The target was a putative Fis-like DNA-binding protein from a Halothiobacillaceae bacterium, possibly a single domain of it. The site lay on its helices and combined nonpolar side chains with charged and polar ones.

Target sequence: MPNEPLSKESETDSAALEAAECQQAVAEAVTNAVDMLWEVFEEDQSANLYALVIAQVERPLLARTMEHCNHNQTRAASYLGINRATLRKKLREYNLN

Starting nanobody: QVQLQESGGGLVQAGGSLRLSCAASGSTFGIKLRGWYRQAPGKQRELLASITRLGRTKYADSVKDRFTISRDNAKNTVYLQINSLKPEDTAVYYCNSLEITSRYEILDYWGQGTQVTVSS

A model of the two together, with the target as the first chain:
Amino acid sequence: MPNEPLSKESETDSAALEAAECQQAVAEAVTNAVDMLWEVFEEDQSANLYALVIAQVERPLLARTMEHCNHNQTRAASYLGINRATLRKKLREYNLN
Amino acid sequence: QVQLQESGGGLVQAGGSLRLSCAASGSTFGIKLRGWYRQAPGKQRELLASITRLGRTKYADSVKDRFTISRDNAKNTVYLQINSLKPEDTAVYYCNSLEITSRYEILDYWGQGTQVTVSS
């Protein structure tokens, strides 16, 4: 099999397609969660839909970023674009510390 | 931990009825939503009906005039009455319970499924 270098356009097209599929998957998951849980939140006015939905995204974001940063909070906070104190509070809230 | 056990499936002739049951055991306090799904071979799993903790129900359009979800709180059991069965209702039927924790975790619990086969 010839060992040809991948063209810049070919790699860009594949990466762009995978990114679009990821964005669509996240959007669909959020849409489905809101739709599935709507009656739960209509009957329980004390429930916090925003916090619930955001947590589904934020928890894995924080966990995976910490893993990639070898649990270095300063590096993880830098990649996340938030200050270290904010990250530490969020990690405690999600029991990821 | 919540465990779910379905029962009530089987072979039935077209036009017949079945009542499926799903008993929940374990710590069920955090369960906010319970539901029934089905999956036929080669098809995606579809939501049929759901019921909230206070009894609000929701149905898929395809089954709303034939299926009825209900619950017995004393037995921690939800039911799906399935009437006027058609061969296309043949599938494995799964019950589901959804817990939301105080830390905003969504935990899905699934039964093992019960087969419903509708003969023509």

All structures and binding effects described here were computed, and none was measured. Numbering runs sequentially along each chain rather than by an antibody scheme, and residues belong to the nanobody unless marked as the target's.

In the starting design, which served as the first lead, CDR1 lay against target M36 and V40, and CDR2 against target E39 to E43. CDR3 reached across target L37, L52, Q56 and R59.

The first mutant, I106W, replaced a CDR3 isoleucine that packed against target L52 and Q56. It ranked lower than the starting design. The model could not place it reliably on the target, perhaps because the broad indole ring did not fit the space that isoleucine had filled.

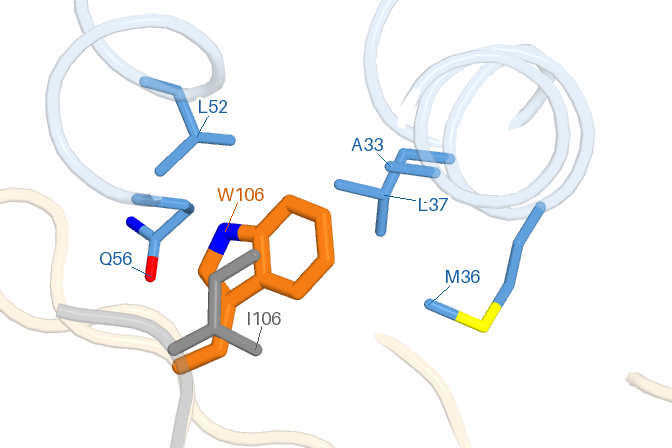
I106W is shown near target L37, L52 and Q56, with the old side chain gray, the new one orange and target residues blue. Only one of the repeated predictions is pictured each time, with dashes for its possible hydrogen bonds; the discussion ignores those that don't recur across predictions.

The second mutant combined L33S, R56D, R103Y and I106L. L33 had rested on target M36 and V40, and R56 had formed a salt bridge with target E42. R103 had hydrogen-bonded to target R59 and E93, while I106 lay on target L52 and Q56. Predicted affinity was lower, and no dependable binding mode emerged. An aspartate facing target glutamates may have been unfavorable, but its effect could not be separated from the others.

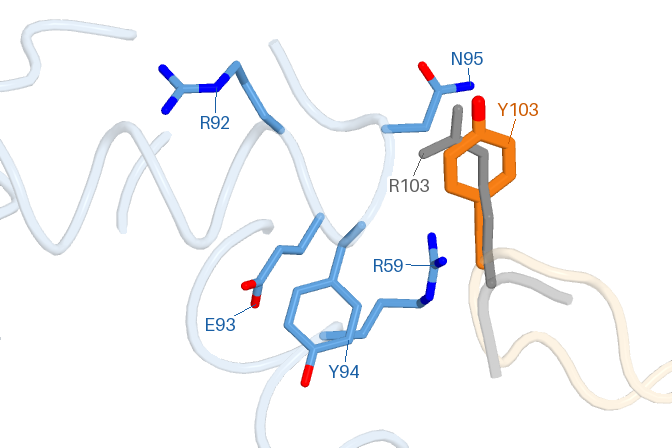
R103Y is shown with target R59, E93 and Y94.

Next came L98I, Y104R, E105R and D108V, all in CDR3. L98 had packed on target L37 and E105 on target R59, whereas D108 had no stable partner. Y104 had covered target A51, L52 and A55, with a backbone hydrogen bond to target Q56. The set was predicted to improve binding and became the current lead.

I98 now touched target M36, and both I100 and I106 gained contact with target L37. R104 kept the backbone bond and the packing on the alanines while adding a salt bridge to target E93. That bridge and the rearranged nonpolar contacts may have outweighed the cost of placing R105 beside the like-charged target R59.

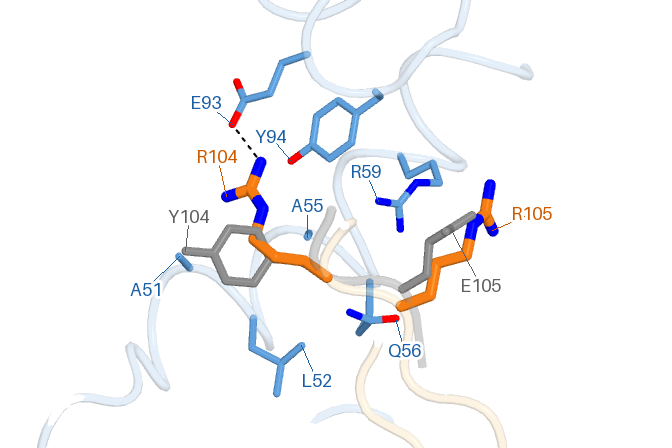
Y104R and E105R are shown with target A55, Q56, R59 and E93.

R104F then exchanged the arginine that lay on target A51 and A55 and paired with target E93. The mutant was a poorer predicted binder. Phenylalanine packed on target A51 and L52 and retained the backbone bond, but the salt bridge disappeared, and I106 lost its contact with target L37 and its hydrogen bond to target Q56. Arginine probably suited this spot because its hydrocarbon stem could pack while its charged tip reached the glutamate.

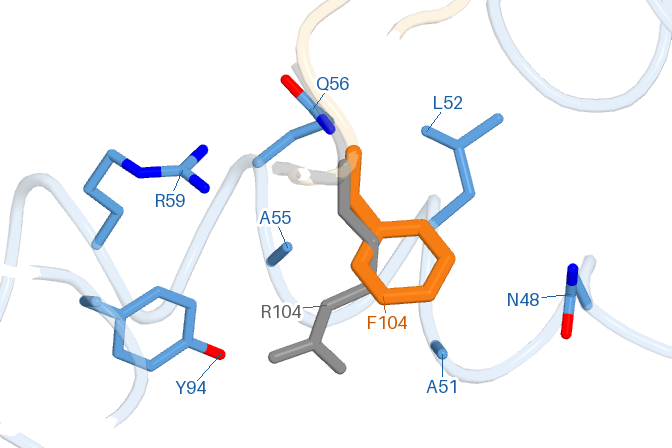
R104F is shown with target A51, L52, A55 and Q56.

I106H altered a residue that, in the current lead, touched target L37, L52 and Q56 and bonded to the last through its backbone. Predicted affinity was far lower, and the position of the nanobody became uncertain. Together with the tryptophan result, this suggested that the leucine-lined surface preferred a compact aliphatic group to a flat or polar ring.

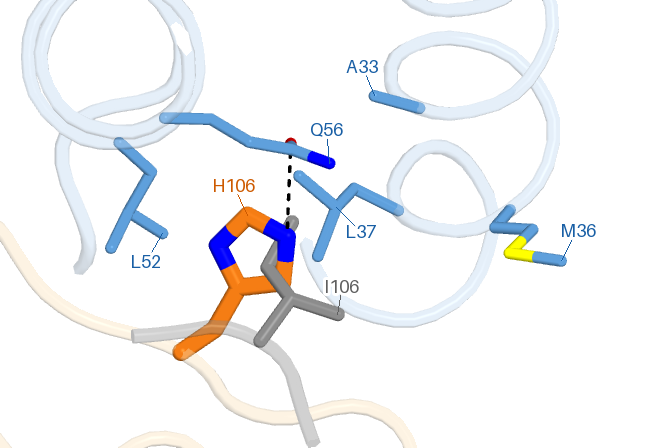
I106H is shown with target L37, L52 and Q56.

R105P removed the arginine that lay against target R59 despite their shared charge. By the model, this mutant was much less likely to bind, and it had no well-defined placement. Proline restricts the main chain and lacks an amide hydrogen, so it may have distorted the stretch in which residues 104 and 106 bonded to target Q56.

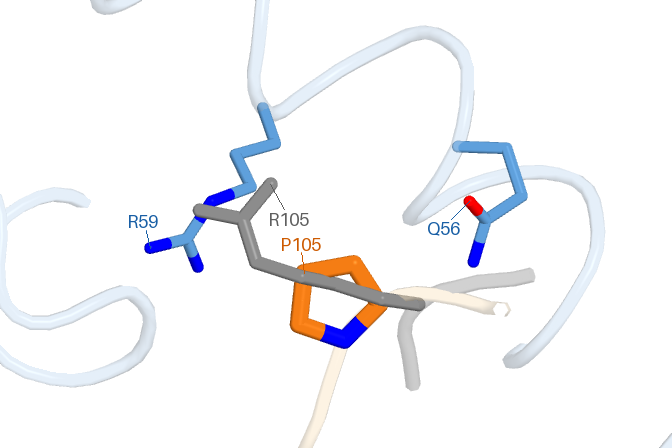
R105P is shown with target Q56 and R59.

Another mutant carried L54D, G55M and I106L. L54 had packed on target E43 and bonded to it through the backbone, G55 had only grazed it, and I106 had touched target L37, L52 and Q56. The combination ranked far lower. Neither D54 nor M55 held a contact, T52 lost its hold on target E43, and L106 no longer reached target L52. Repulsion between D54 and the glutamate was a plausible contributor, as was the altered shape at position 106.

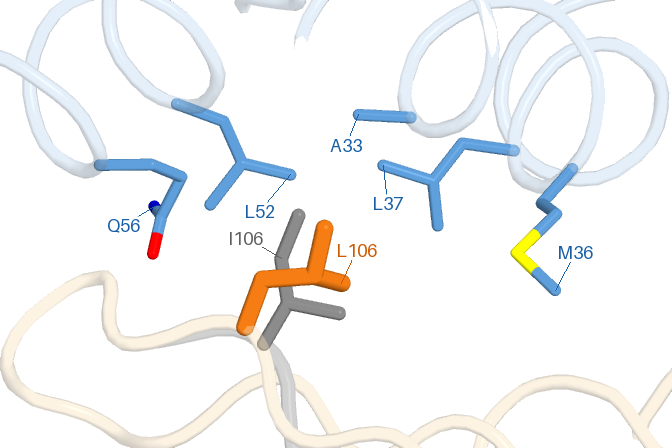
I106L is shown with target L37, L52 and Q56.

R56K changed a CDR2 residue that rested on target E43 in the current lead. Predicted affinity was essentially unchanged, and the mutation was not kept. Lysine packed on target E39 and formed a salt bridge with target E42, but K58 lost its contact with target E39, so gains and losses may have cancelled.

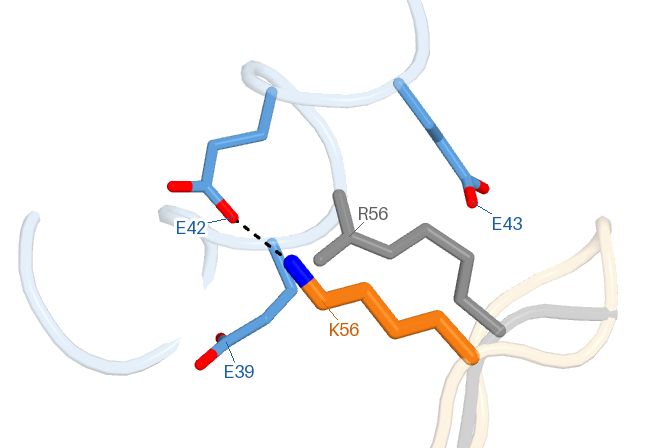
R56K is shown with target E39, E42 and E43.

L33R, R53S and I98F were introduced together. L33 had packed on target M36 and V40, the R53 backbone had bonded to target E43, and I98 had touched target M36. These mutations were predicted to impair binding. R33 traded its nonpolar contacts for a salt bridge with target E39, and F98 stayed on target M36. Both residues 53 and 54 lost their backbone bonds to target E43, a loss the new bridge may have been unable to offset.

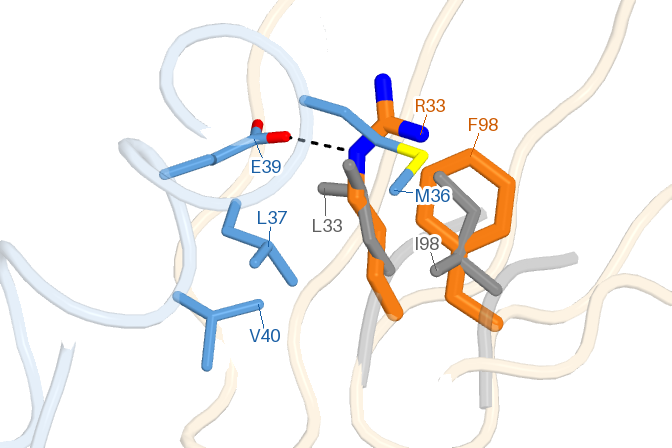
L33R and I98F are shown with target M36, E39 and V40.

The following mutant contained T52S, R56P, I100F and R104D. T52 had packed on target E39 and E43 and hydrogen-bonded to the latter, which R56 also touched. I100 had lain on target L37 and L52, and R104 had paired with target E93. It was a much poorer predicted binder, with no trustworthy complex to inspect. Charge reversal near target E93 and a proline in CDR2 were both possible causes.

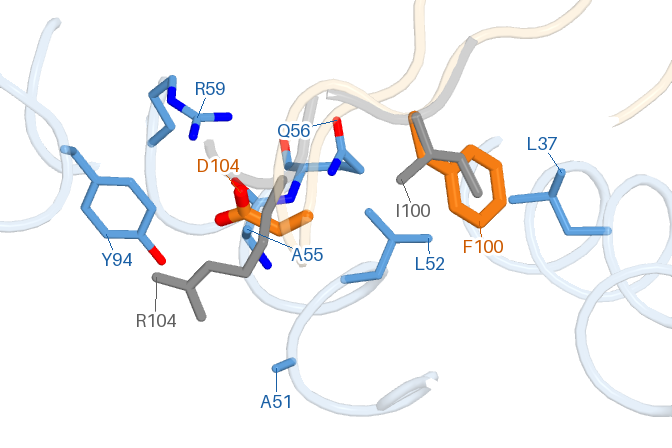
I100F and R104D are shown on the earlier design's pose, with target L37, L52, A55 and Q56.

L33I, T52S, R103L and R105S also spanned several loops. L33 had contacted target M36 and V40, and T52 target E39 and E43. R103 had touched target N95 and bonded through its backbone to target R59, on which R105 packed. Predicted affinity fell steeply, and the model again settled on no clear arrangement. This mutant shared T52S with the preceding one, but neither isolated its effect.

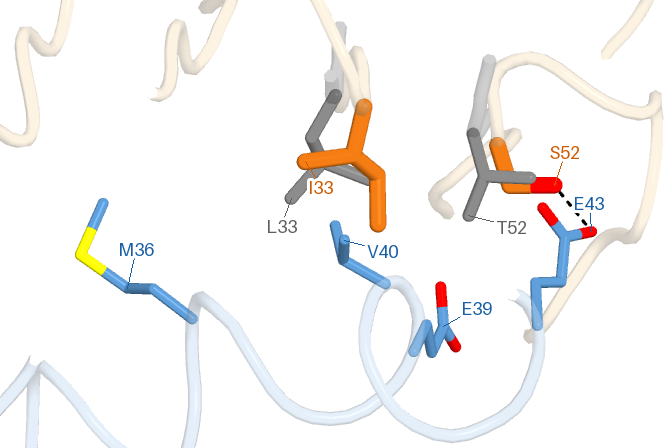
L33I and T52S are shown with target M36, E39, V40 and E43.

L33G removed the CDR1 side chain that covered target M36 and V40. The mutant ranked lower. Glycine made no lasting contact, which suggested that this position needed a side chain able to reach the helix.

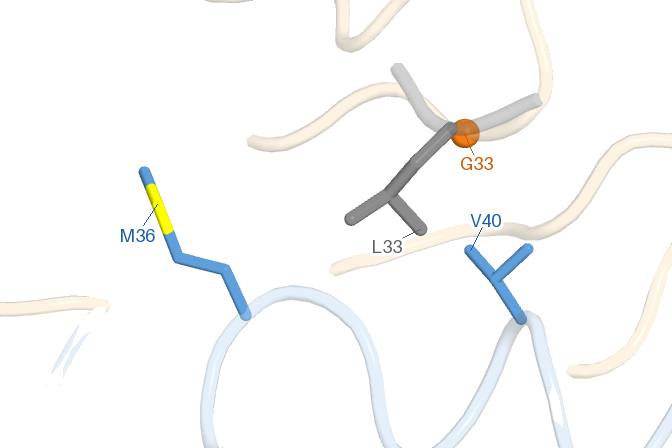
L33G is shown with target M36 and V40.

G55Y, I100F, R104L and R105W brought in a set of hydrophobic side chains. G55 had brushed target E43, I100 had packed on target L37 and L52, R104 had paired with target E93, and R105 had lain on target R59. The model judged this mutant less likely to bind. Y55 hardly touched the target, W105 stayed on target R59, and F100 extended to target V40 and F41. L104 packed on target A51, L52 and A55 without a salt bridge, and I106 suffered the same losses as in R104F. The added packing apparently did not compensate.

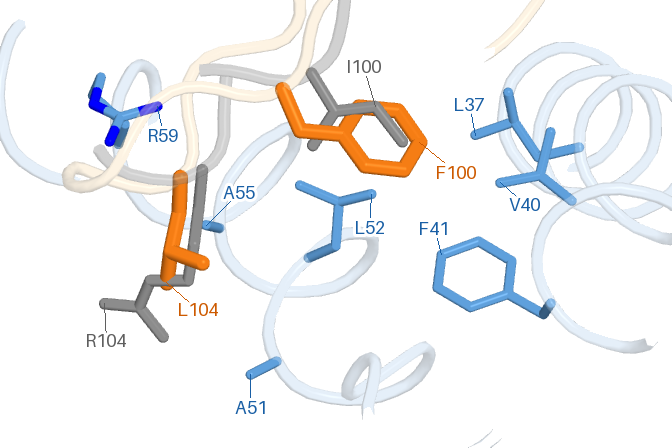
R104L and I100F are shown with target L37, F41, L52 and A55.

L33K placed lysine where leucine had packed on target M36 and V40. The mutation was predicted to improve binding and was carried into the current lead. K33 still lay on target V40, but it also formed a salt bridge with target E39 and a hydrogen bond to the backbone of target M36. Keeping some packing while adding polar bonds probably explained the gain. The earlier R33, in a mutant with other changes, had made the bridge without retaining target V40.

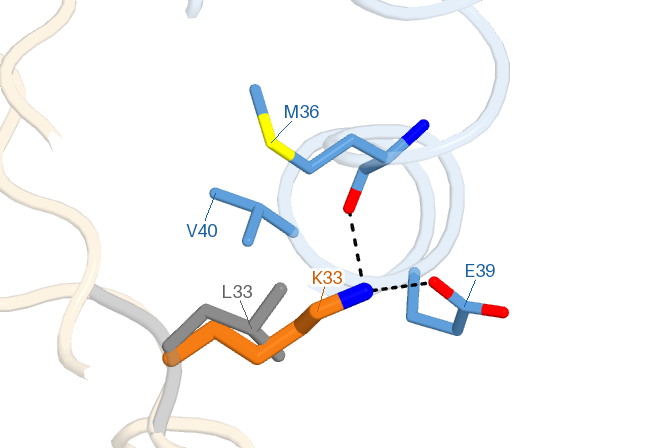
L33K is shown with target M36, E39 and V40.

K33L, K58R and R104N each changed a residue engaged in a salt bridge: K33 and K58 with target E39, and R104 with target E93. The mutant ranked far below the current lead. L33 returned to target M36 and V40, R58 touched target E39 and bonded to the backbone of target D35, and N104 packed on target L52. None kept its salt bridge, which probably accounted for much of the decline.

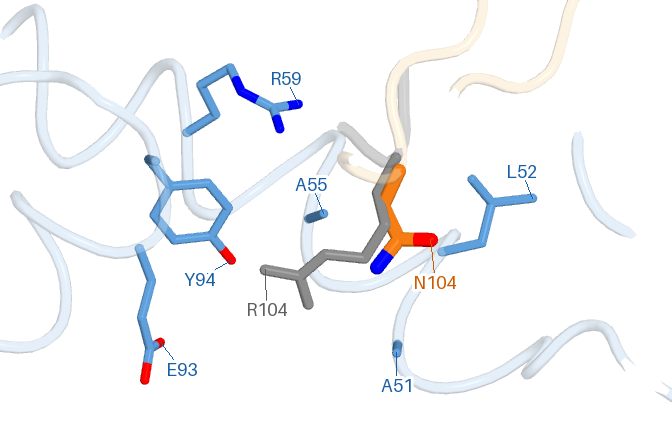
R104N is shown with target A51, L52, A55 and E93.

F29S, R56T and R103D were then combined. F29 had no steady partner, R56 was paired with target E42 in the current lead, and R103 bonded through its backbone to target R59. Predicted affinity was higher, and this mutant became the current lead. S29 remained out of contact, T56 hydrogen-bonded to target E43, and D103 kept the backbone bond. I100 gained target F41, while L54 lost its backbone bond to target E43. Removing a positive charge near target R59 may have helped, but the contacts did not single out a cause.

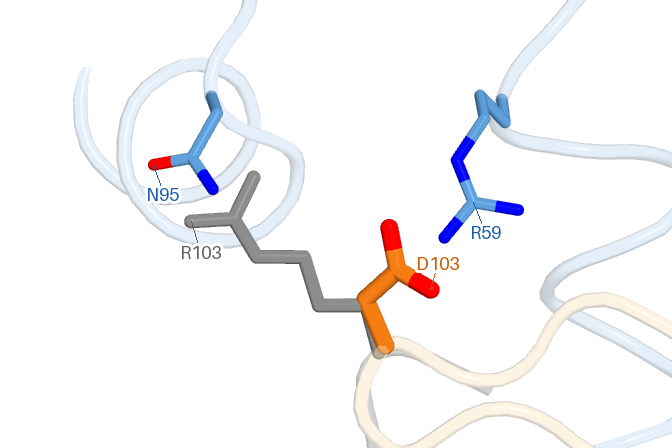
R103D is shown with target R59 and N95.

T56V, I98M and V108P replaced the threonine bonded to target E43 and the CDR3 residues then packed on target M36. The result was a poorer predicted binder. V56, lacking a hydroxyl, only skimmed target E43, and P108 lost contact. M98 touched target M36 and L37, but I100 lost target L37 and F41, and K58 lost its bridge to target E39. These losses likely outweighed the new contacts, including a restored L54 backbone bond to target E43.

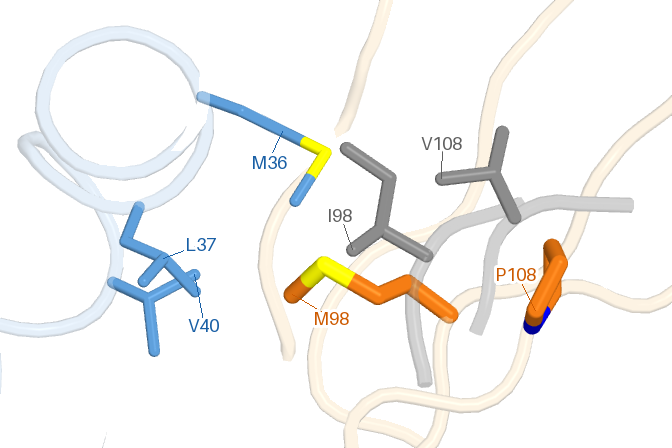
I98M and V108P are shown with target M36, L37 and V40.

The best design therefore carried F29S, L33K, R56T, L98I, R103D, Y104R, E105R and D108V. It was a far better predicted binder than the starting nanobody, and its interface was modelled with confidence.

Final nanobody: QVQLQESGGGLVQAGGSLRLSCAASGSTSGIKKRGWYRQAPGKQRELLASITRLGTTKYADSVKDRFTISRDNAKNTVYLQINSLKPEDTAVYYCNSIEITSDRRILVYWGQGTQVTVSS

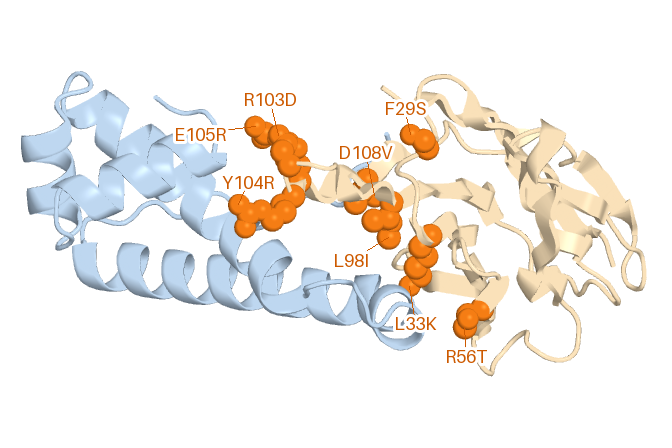
The final complex is shown with the target pale blue, the nanobody pale orange and the side chains that differ from the start as orange spheres.

Overall, the predictions favored aliphatic side chains on the target's nonpolar patch: I106 and I100 against target L37 and L52, with I98 and V108 on target M36. At the acidic margins they favored long, positive side chains that could both pack and pair, namely K33 and K58 at target E39 and R104 at target E93. The hydroxyl-bearing T52 and T56 bonded to target E43, and the CDR3 backbone bonded to target Q56 and R59. Support was clearest at positions 33, 104 and 106, where single mutations separated the effects.

The predictions disfavored tryptophan or histidine at 106, proline at 105, glycine at 33 and phenylalanine in place of R104. Mutants that placed acidic residues near the target's glutamates or weakened the CDR2 hold on target E43 also tended to rank lower, although those changes came only in combination with others.